User: Which surface does this nanobody cover on its target, a Burkholderiales protein of the glyoxalase/bleomycin resistance protein/dioxygenase superfamily?

Target: MQTKINWFEIPSNDFARATRFYETLFDTTLRIEGATADLMQMAIFTSPDGDTCGCITHSEHQKPSSNGTMVYLDAGASIDTVIQRITPAGGKVYVPKTQLPDDIGYMAHFVDTEGNLIGLHAMH

Starting nanobody: EVQLVESGGGLVQAGGSLRLSCAASGFDFFILMATWYRQAPGKEREWVAAIHHHGSTAYADSVKGRFTISRDNSKNTVYLQMNSLKPEDTAVYYCNVLVLLRSKKVESYWGQGTQVTVSS

Co-folded model of the target and the binder:
Amino acid sequence: MQTKINWFEIPSNDFARATRFYETLFDTTLRIEGATADLMQMAIFTSPDGDTCGCITHSEHQKPSSNGTMVYLDAGASIDTVIQRITPAGGKVYVPKTQLPDDIGYMAHFVDTEGNLIGLHAMH
Amino acid sequence: EVQLVESGGGLVQAGGSLRLSCAASGFDFFILMATWYRQAPGKEREWVAAIHHHGSTAYADSVKGRFTISRDNSKNTVYLQMNSLKPEDTAVYYCNVLVLLRSKKVESYWGQGTQVTVSS
């Protein structure tokens, strides 16, 4: 039996701003679920085949922080493609592109528009 | 597939209370968010209350302080406690659940509705 992540959540203070940031970073559209714009909503990371892995959420009880659990998001074919979008989208590169040992790829860290510290990983 | 059954509706006098239930059944699902909606005759469906899986709740202004949404994960059931009912609360109440399936798909399911009628 292997341990896997079934679901992650990235908290936001400004749901629309956070959603736009991640849509820009990954050149994608997140699936919005919830009642209305003034109500609790989720922006779901959805792959082309319909699989999901987590969401951006807005909650009075979960606030953005750089001190929480770090998730490393898959940057796809090239980590450079995602990294170059961070600053223009309103984020900040925290740890620049770093080659990992033993051919396990590259990583980076960024701070999103909400103040969360997030990792990126890709093989190239 | 997930099936939803709403219950608990009925006729009640103004000032009274009702508790609606939305029981979800099926294989291997996790409710991410549940929302109660209502629709009065000749009107658009409106949201009433929502609950996120980590416990955060939100309410429409028209029901704040009178309605309470809750859930019992052991029964996969979402509740709407409706107190101090008014004639304008008369509507068919619908439960919606957004679920994470074992397949990693996220799907939305609706119940068929339960009638609430509040007499003056």

Model: It covers several strands and their adjoining loops. The binder's CDR1 lies against target Trp7, Met40 and Met42, while CDR2 reaches Glu9, Leu39, Met40 and Ser59. CDR3 spans the target's Trp7, Arg31, Glu33, Ile44 and the loop from Asp49 to Thr52. Numbering is sequential along each chain, not by an antibody scheme. All structures and outcomes here are computed predictions, with no binding measurements behind them.

User: What does Ser56Asp/Ser108Asn do to the binder?

Model: This mutant is predicted to be beneficial and becomes the best design so far. In CDR2, Ser56 only rests against target Met40, whereas Asp56 adds hydrogen bonds to target Ser59 and the Glu60 backbone. In CDR3, Asn108 bonds to target Glu33, where serine has no steady partner. Either swap could supply the gain.

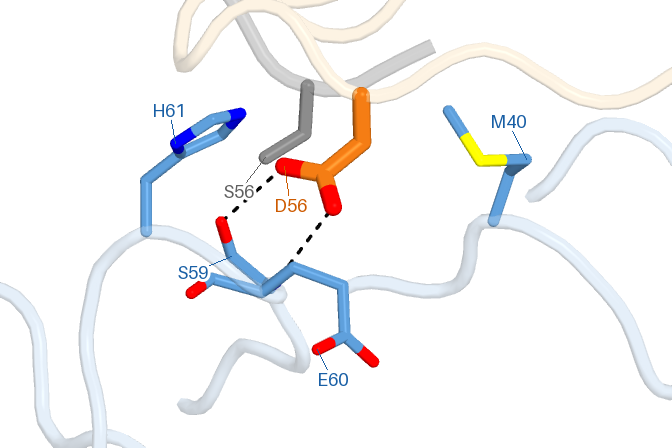
Ser56Asp near target Met40, Ser59 and Glu60, with the old side chain gray, the new one orange and target residues blue. In every panel, a dashed line is a polar contact in that particular model; some don't hold up in repeat predictions, and the text doesn't count them.

User: What about adding His54Leu/Val106Trp?

Model: Predicted binding is much weaker, so both swaps are dropped. Leucine cannot make the hydrogen bonds from binder His54 to target Glu9 and Gln62. Trp106 loses valine's contact with target Trp7 and its backbone bond to Arg31, perhaps because the ring is too bulky. The two effects cannot be separated.

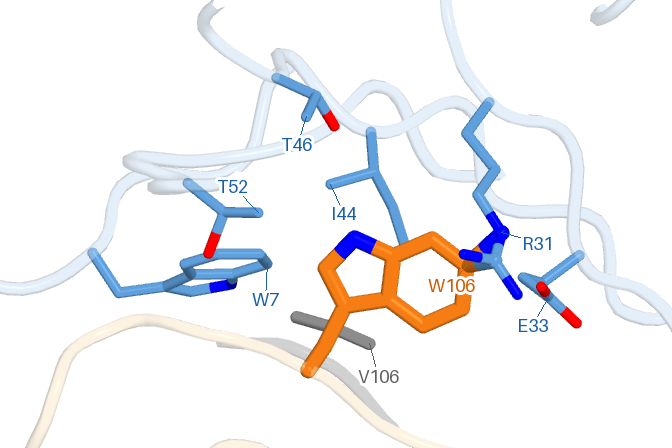
Val106Trp among target Trp7, Arg31, Glu33, Ile44 and Thr52.

User: How does His52Gln/Asn108Arg compare?

Model: It outperforms the best design so far in silico, and both swaps carry forward. In CDR2, Gln52 trades histidine's contacts with target Met40 and Met42 for a hydrogen bond to the target's His58 backbone. Arg108 forms a salt bridge with target Glu33 and bonds to the Gly34 backbone. A long, positive side chain plausibly suits that acidic spot, though neither swap is isolated.

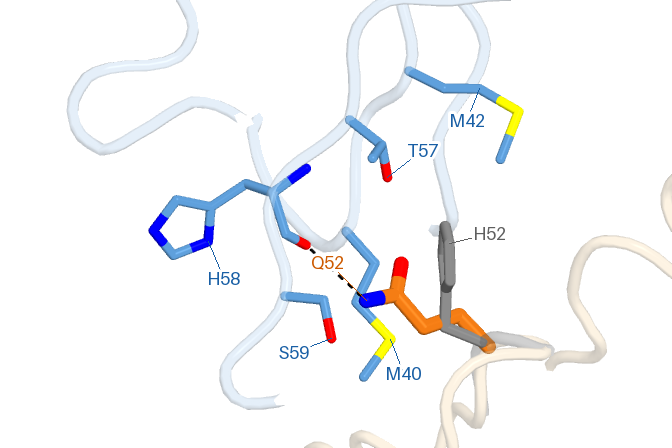
His52Gln near target Met40, Met42 and His58.

User: And Asp56Glu?

Model: It is computed to be unfavorable, and Asp56 stays. Glutamate keeps the bond to the target's Glu60 backbone but loses those aspartate now makes to Ser59 and His61. The charge is unchanged, so the extra length probably misplaces the carboxylate.

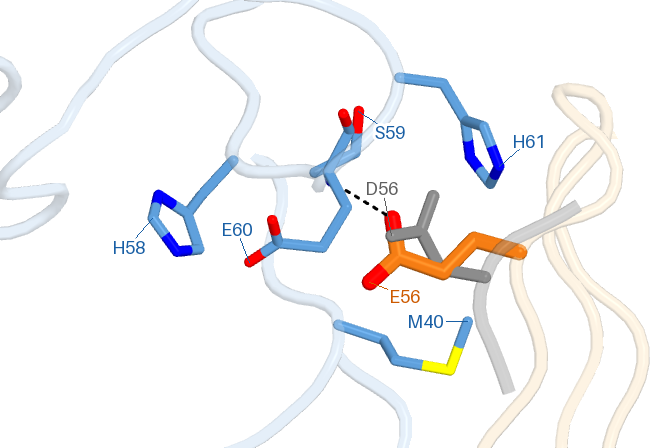
Asp56Glu beside target Ser59, Glu60 and His61.

User: What happens with Asp56Ser/Lys105Arg?

Model: The mutant is far inferior by the score and is set aside. In CDR3, Arg105 reproduces lysine's contacts, including the salt bridge to target Asp51. Ser56 still bonds to target His61 but lets go of Ser59 and Glu60, and binder His54 loses its bond to target Glu9. That points toward position 56 without clearing the arginine.

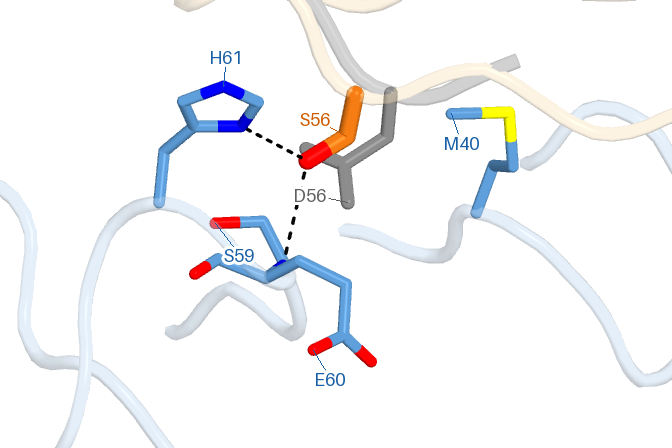
Asp56Ser beside target Ser59, Glu60 and His61.

User: Suppose the acid moves, with Gln52Asp/Asp56His?

Model: That is predicted to be strongly deleterious, and neither swap is kept. The shorter Asp52 loses the bond to the target's His58 backbone and only grazes Met40. His56 leans on target His61 without any of aspartate's hydrogen bonds. Together they appear to loosen CDR2.

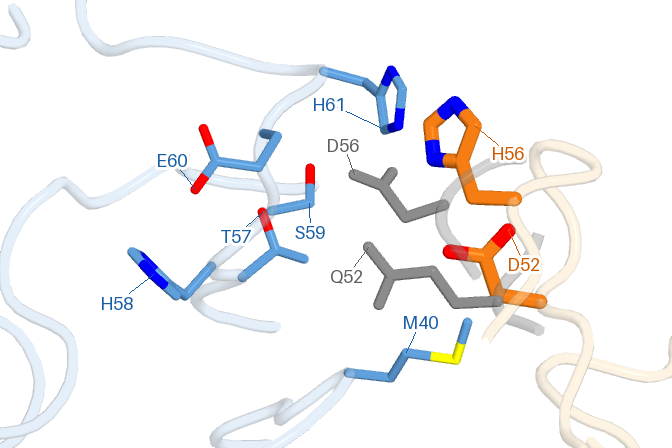
Gln52Asp/Asp56His near target Met40, His58, Ser59 and His61.

User: Does Ala50Gly matter?

Model: It is predicted to be neutral, so Ala50 remains. This CDR2 alanine only skims target Ala35 and Met40, leaving little to lose with its methyl group. Binder Gln52 also exchanges its bond to target His58 for contact with Met40, suggesting that bond alone is not decisive.

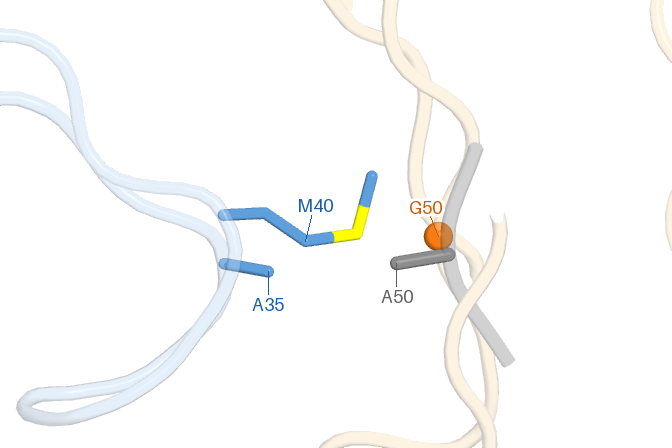
Ala50Gly near target Ala35 and Met40.

User: How does Gly55Thr/Asp56Gln fare?

Model: It underperforms badly in silico and is discarded. Position 55 hardly meets target His61 as either residue. The longer, uncharged Gln56 keeps a hydrogen bond to target Ser59 but loses those to Glu60 and His61. Replacing glycine might also strain the loop, so the cause is uncertain.

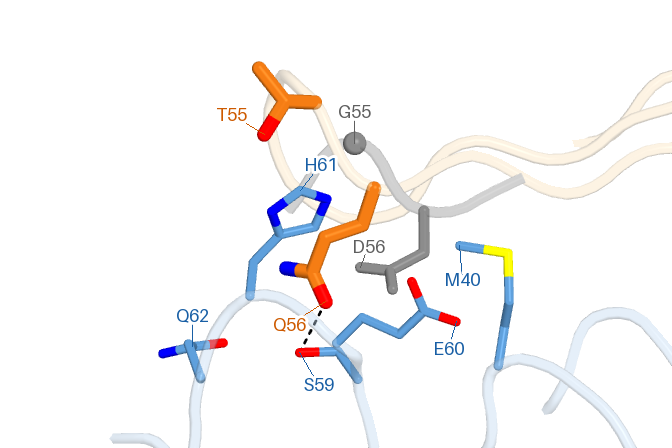
Gly55Thr/Asp56Gln beside target Ser59, Glu60 and His61.

User: What does Ala58Ile do?

Model: Predicted binding is stronger, making this the best design so far. At this stage the CDR2 alanine touches only target Met40, while isoleucine reaches both Leu39 and Met40. Its larger, branched side chain likely covers this hydrophobic patch more fully. Binder Thr35 also gains a hydrogen bond to the target's Ala35 backbone.

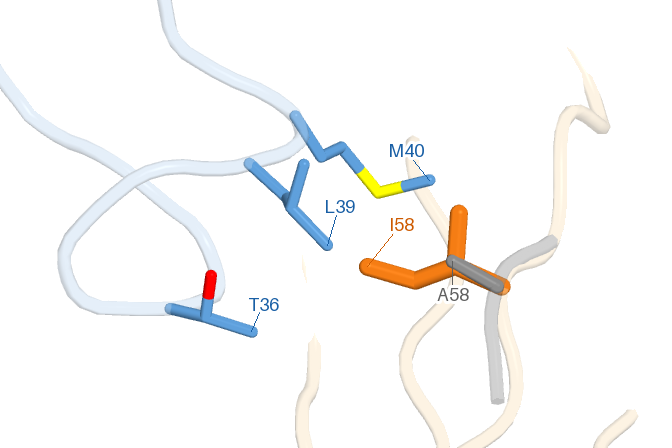
Ala58Ile near target Thr36, Leu39 and Met40.

User: And Glu107Gly on top of that?

Model: The outcome is essentially unchanged by the score, and Glu107 stays. Glutamate and glycine alike make only glancing contact with target Arg31, so this CDR3 side chain seems to contribute little despite the opposite charge nearby.

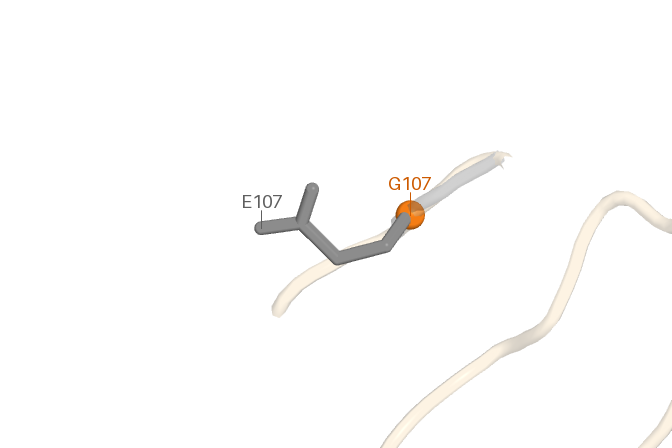
Glu107Gly, with no target residue close enough to be drawn.

User: What about Met33Phe/Asp56Ala?

Model: The pair is computed to be unfavorable and is not kept. In CDR1, Phe33 retains methionine's contacts with target Gly34, Ala35 and Met42 and adds Met40 and Gln41. Ala56 gives up the bonds to target Ser59 and Glu60, leaving a backbone bond to His61. That loss may outweigh the ring's wider coverage.

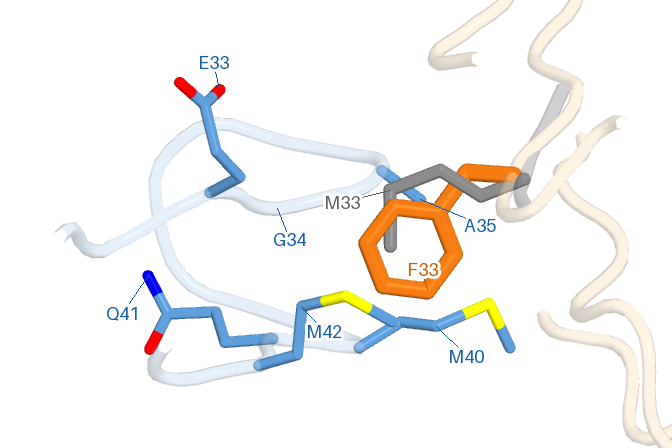
Met33Phe among target Gly34, Ala35, Met40, Gln41 and Met42.

User: How does Asp56Ser/Ile58Trp turn out?

Model: Predicted binding is far weaker, so the best design so far stands. Ser56 scarcely reaches the target's Ser59 to His61 loop, where aspartate makes hydrogen bonds. Trp58 keeps target Leu39 but loses Met40, and binder Thr35 parts from target Ala35. The ring may fit poorly, though its share of the loss is unknown.

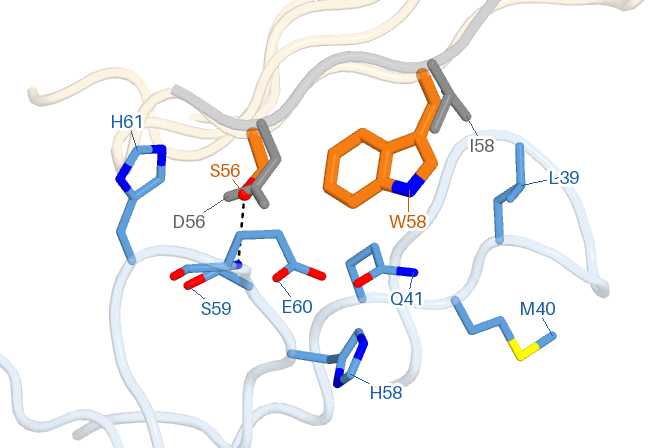
Asp56Ser/Ile58Trp near target Leu39, Met40, Ser59 and Glu60.

User: What does Asp56Ala do alone?

Model: It is predicted to be strongly deleterious, and aspartate is retained. A methyl group cannot hydrogen-bond to target Ser59 or Glu60, and the single swap suggests that this anchor matters in itself. Since Met33Phe/Asp56Ala suffers less, Phe33 may partly compensate, but it is untested alongside Asp56.

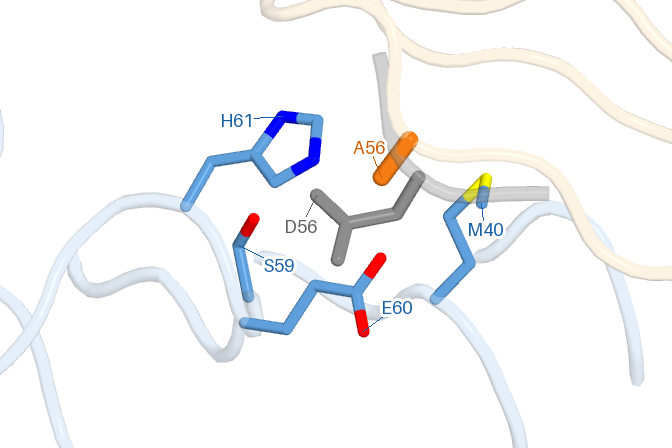
Asp56Ala near target Met40, Ser59, Glu60 and His61.

User: And Ala50Leu/Ile58Thr?

Model: This mutant is inferior by the score, and both swaps are dropped. Leu50 presses against target Ala35 and Gln41, but binder Met33 and Thr35 lose their hold on that alanine, possibly through crowding. The smaller, polar Thr58 keeps target Leu39 and loses Met40. Either change could be responsible.

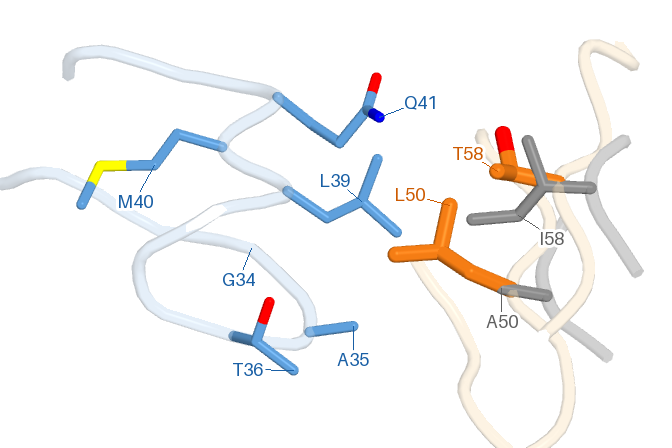
Ala50Leu/Ile58Thr near target Ala35, Leu39, Met40 and Gln41.

User: How does Asp56Glu behave with Ile58 present?

Model: It again underperforms in silico, so Asp56 stays. This time glutamate preserves the bonds to target Ser59 and the Glu60 backbone and also touches Met40, so the contacts do not explain the result. The longer chain may cost more to hold in place.

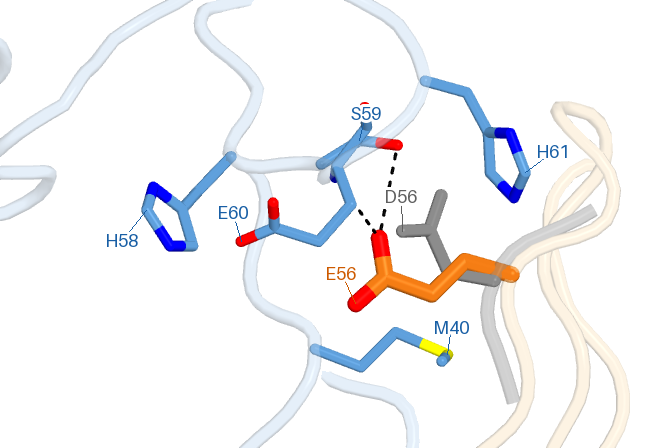
Asp56Glu in the Ile58 design, beside target Met40, Ser59 and Glu60.

User: What about Thr35Ser/Val106Ile?

Model: It is computed to be unfavorable and is not carried forward. In CDR1, Ser35 loses threonine's snug contact and hydrogen bond with target Ala35. Ile106 matches valine's contacts with target Trp7, Arg31, Ile44 and Thr52. The serine looks the likelier cause, although neither swap is tested alone.

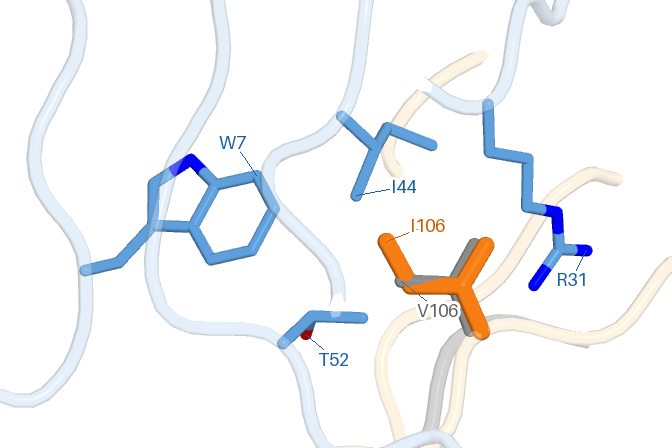
Val106Ile among target Trp7, Arg31, Ile44 and Thr52.

User: Which design comes out best overall, and what does this target want?

Model: The best carries His52Gln/Ser56Asp/Ala58Ile/Ser108Arg. It is far superior to the start by the score, and its interface is predicted with confidence.

Final nanobody: EVQLVESGGGLVQAGGSLRLSCAASGFDFFILMATWYRQAPGKEREWVAAIQHHGDTIYADSVKGRFTISRDNSKNTVYLQMNSLKPEDTAVYYCNVLVLLRSKKVERYWGQGTQVTVSS

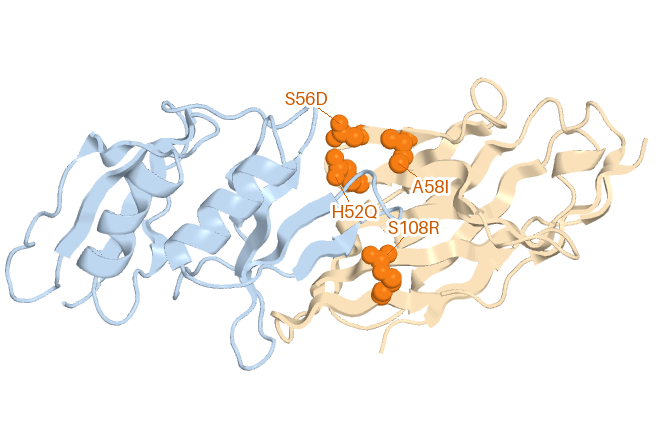
The final complex, with the target pale blue, the binder pale orange and the side chains that differ from the start as orange spheres.

The predictions favor a short acid at binder position 56, bonded to target Ser59 and the Glu60 backbone, and a branched hydrophobic residue at 58, over target Leu39 and Met40. Single swaps support both. They also favor Gln52 and Arg108 as a pair, with the arginine facing target Glu33.

The rest of the modelled interface is inherited. Binder His53 and His54 offer hydrogen bonds to target Glu9, Thr35 holds target Ala35, and Lys104 and Lys105 grip the target's acidic Asp49 to Thr52 loop. Binder Leu32, Leu100 and Val106 provide nonpolar cover for target Trp7, as Met33 does for target Met42.

Glycine is tolerated at binder positions 50 and 107 but brings no predicted gain. Above all, the predictions argue against replacing Asp56, even with glutamate. With less certainty, because these swaps come in pairs, they disfavor tryptophan at 58 or 106, leucine at 50 or 54, threonine at 58 and serine at 35.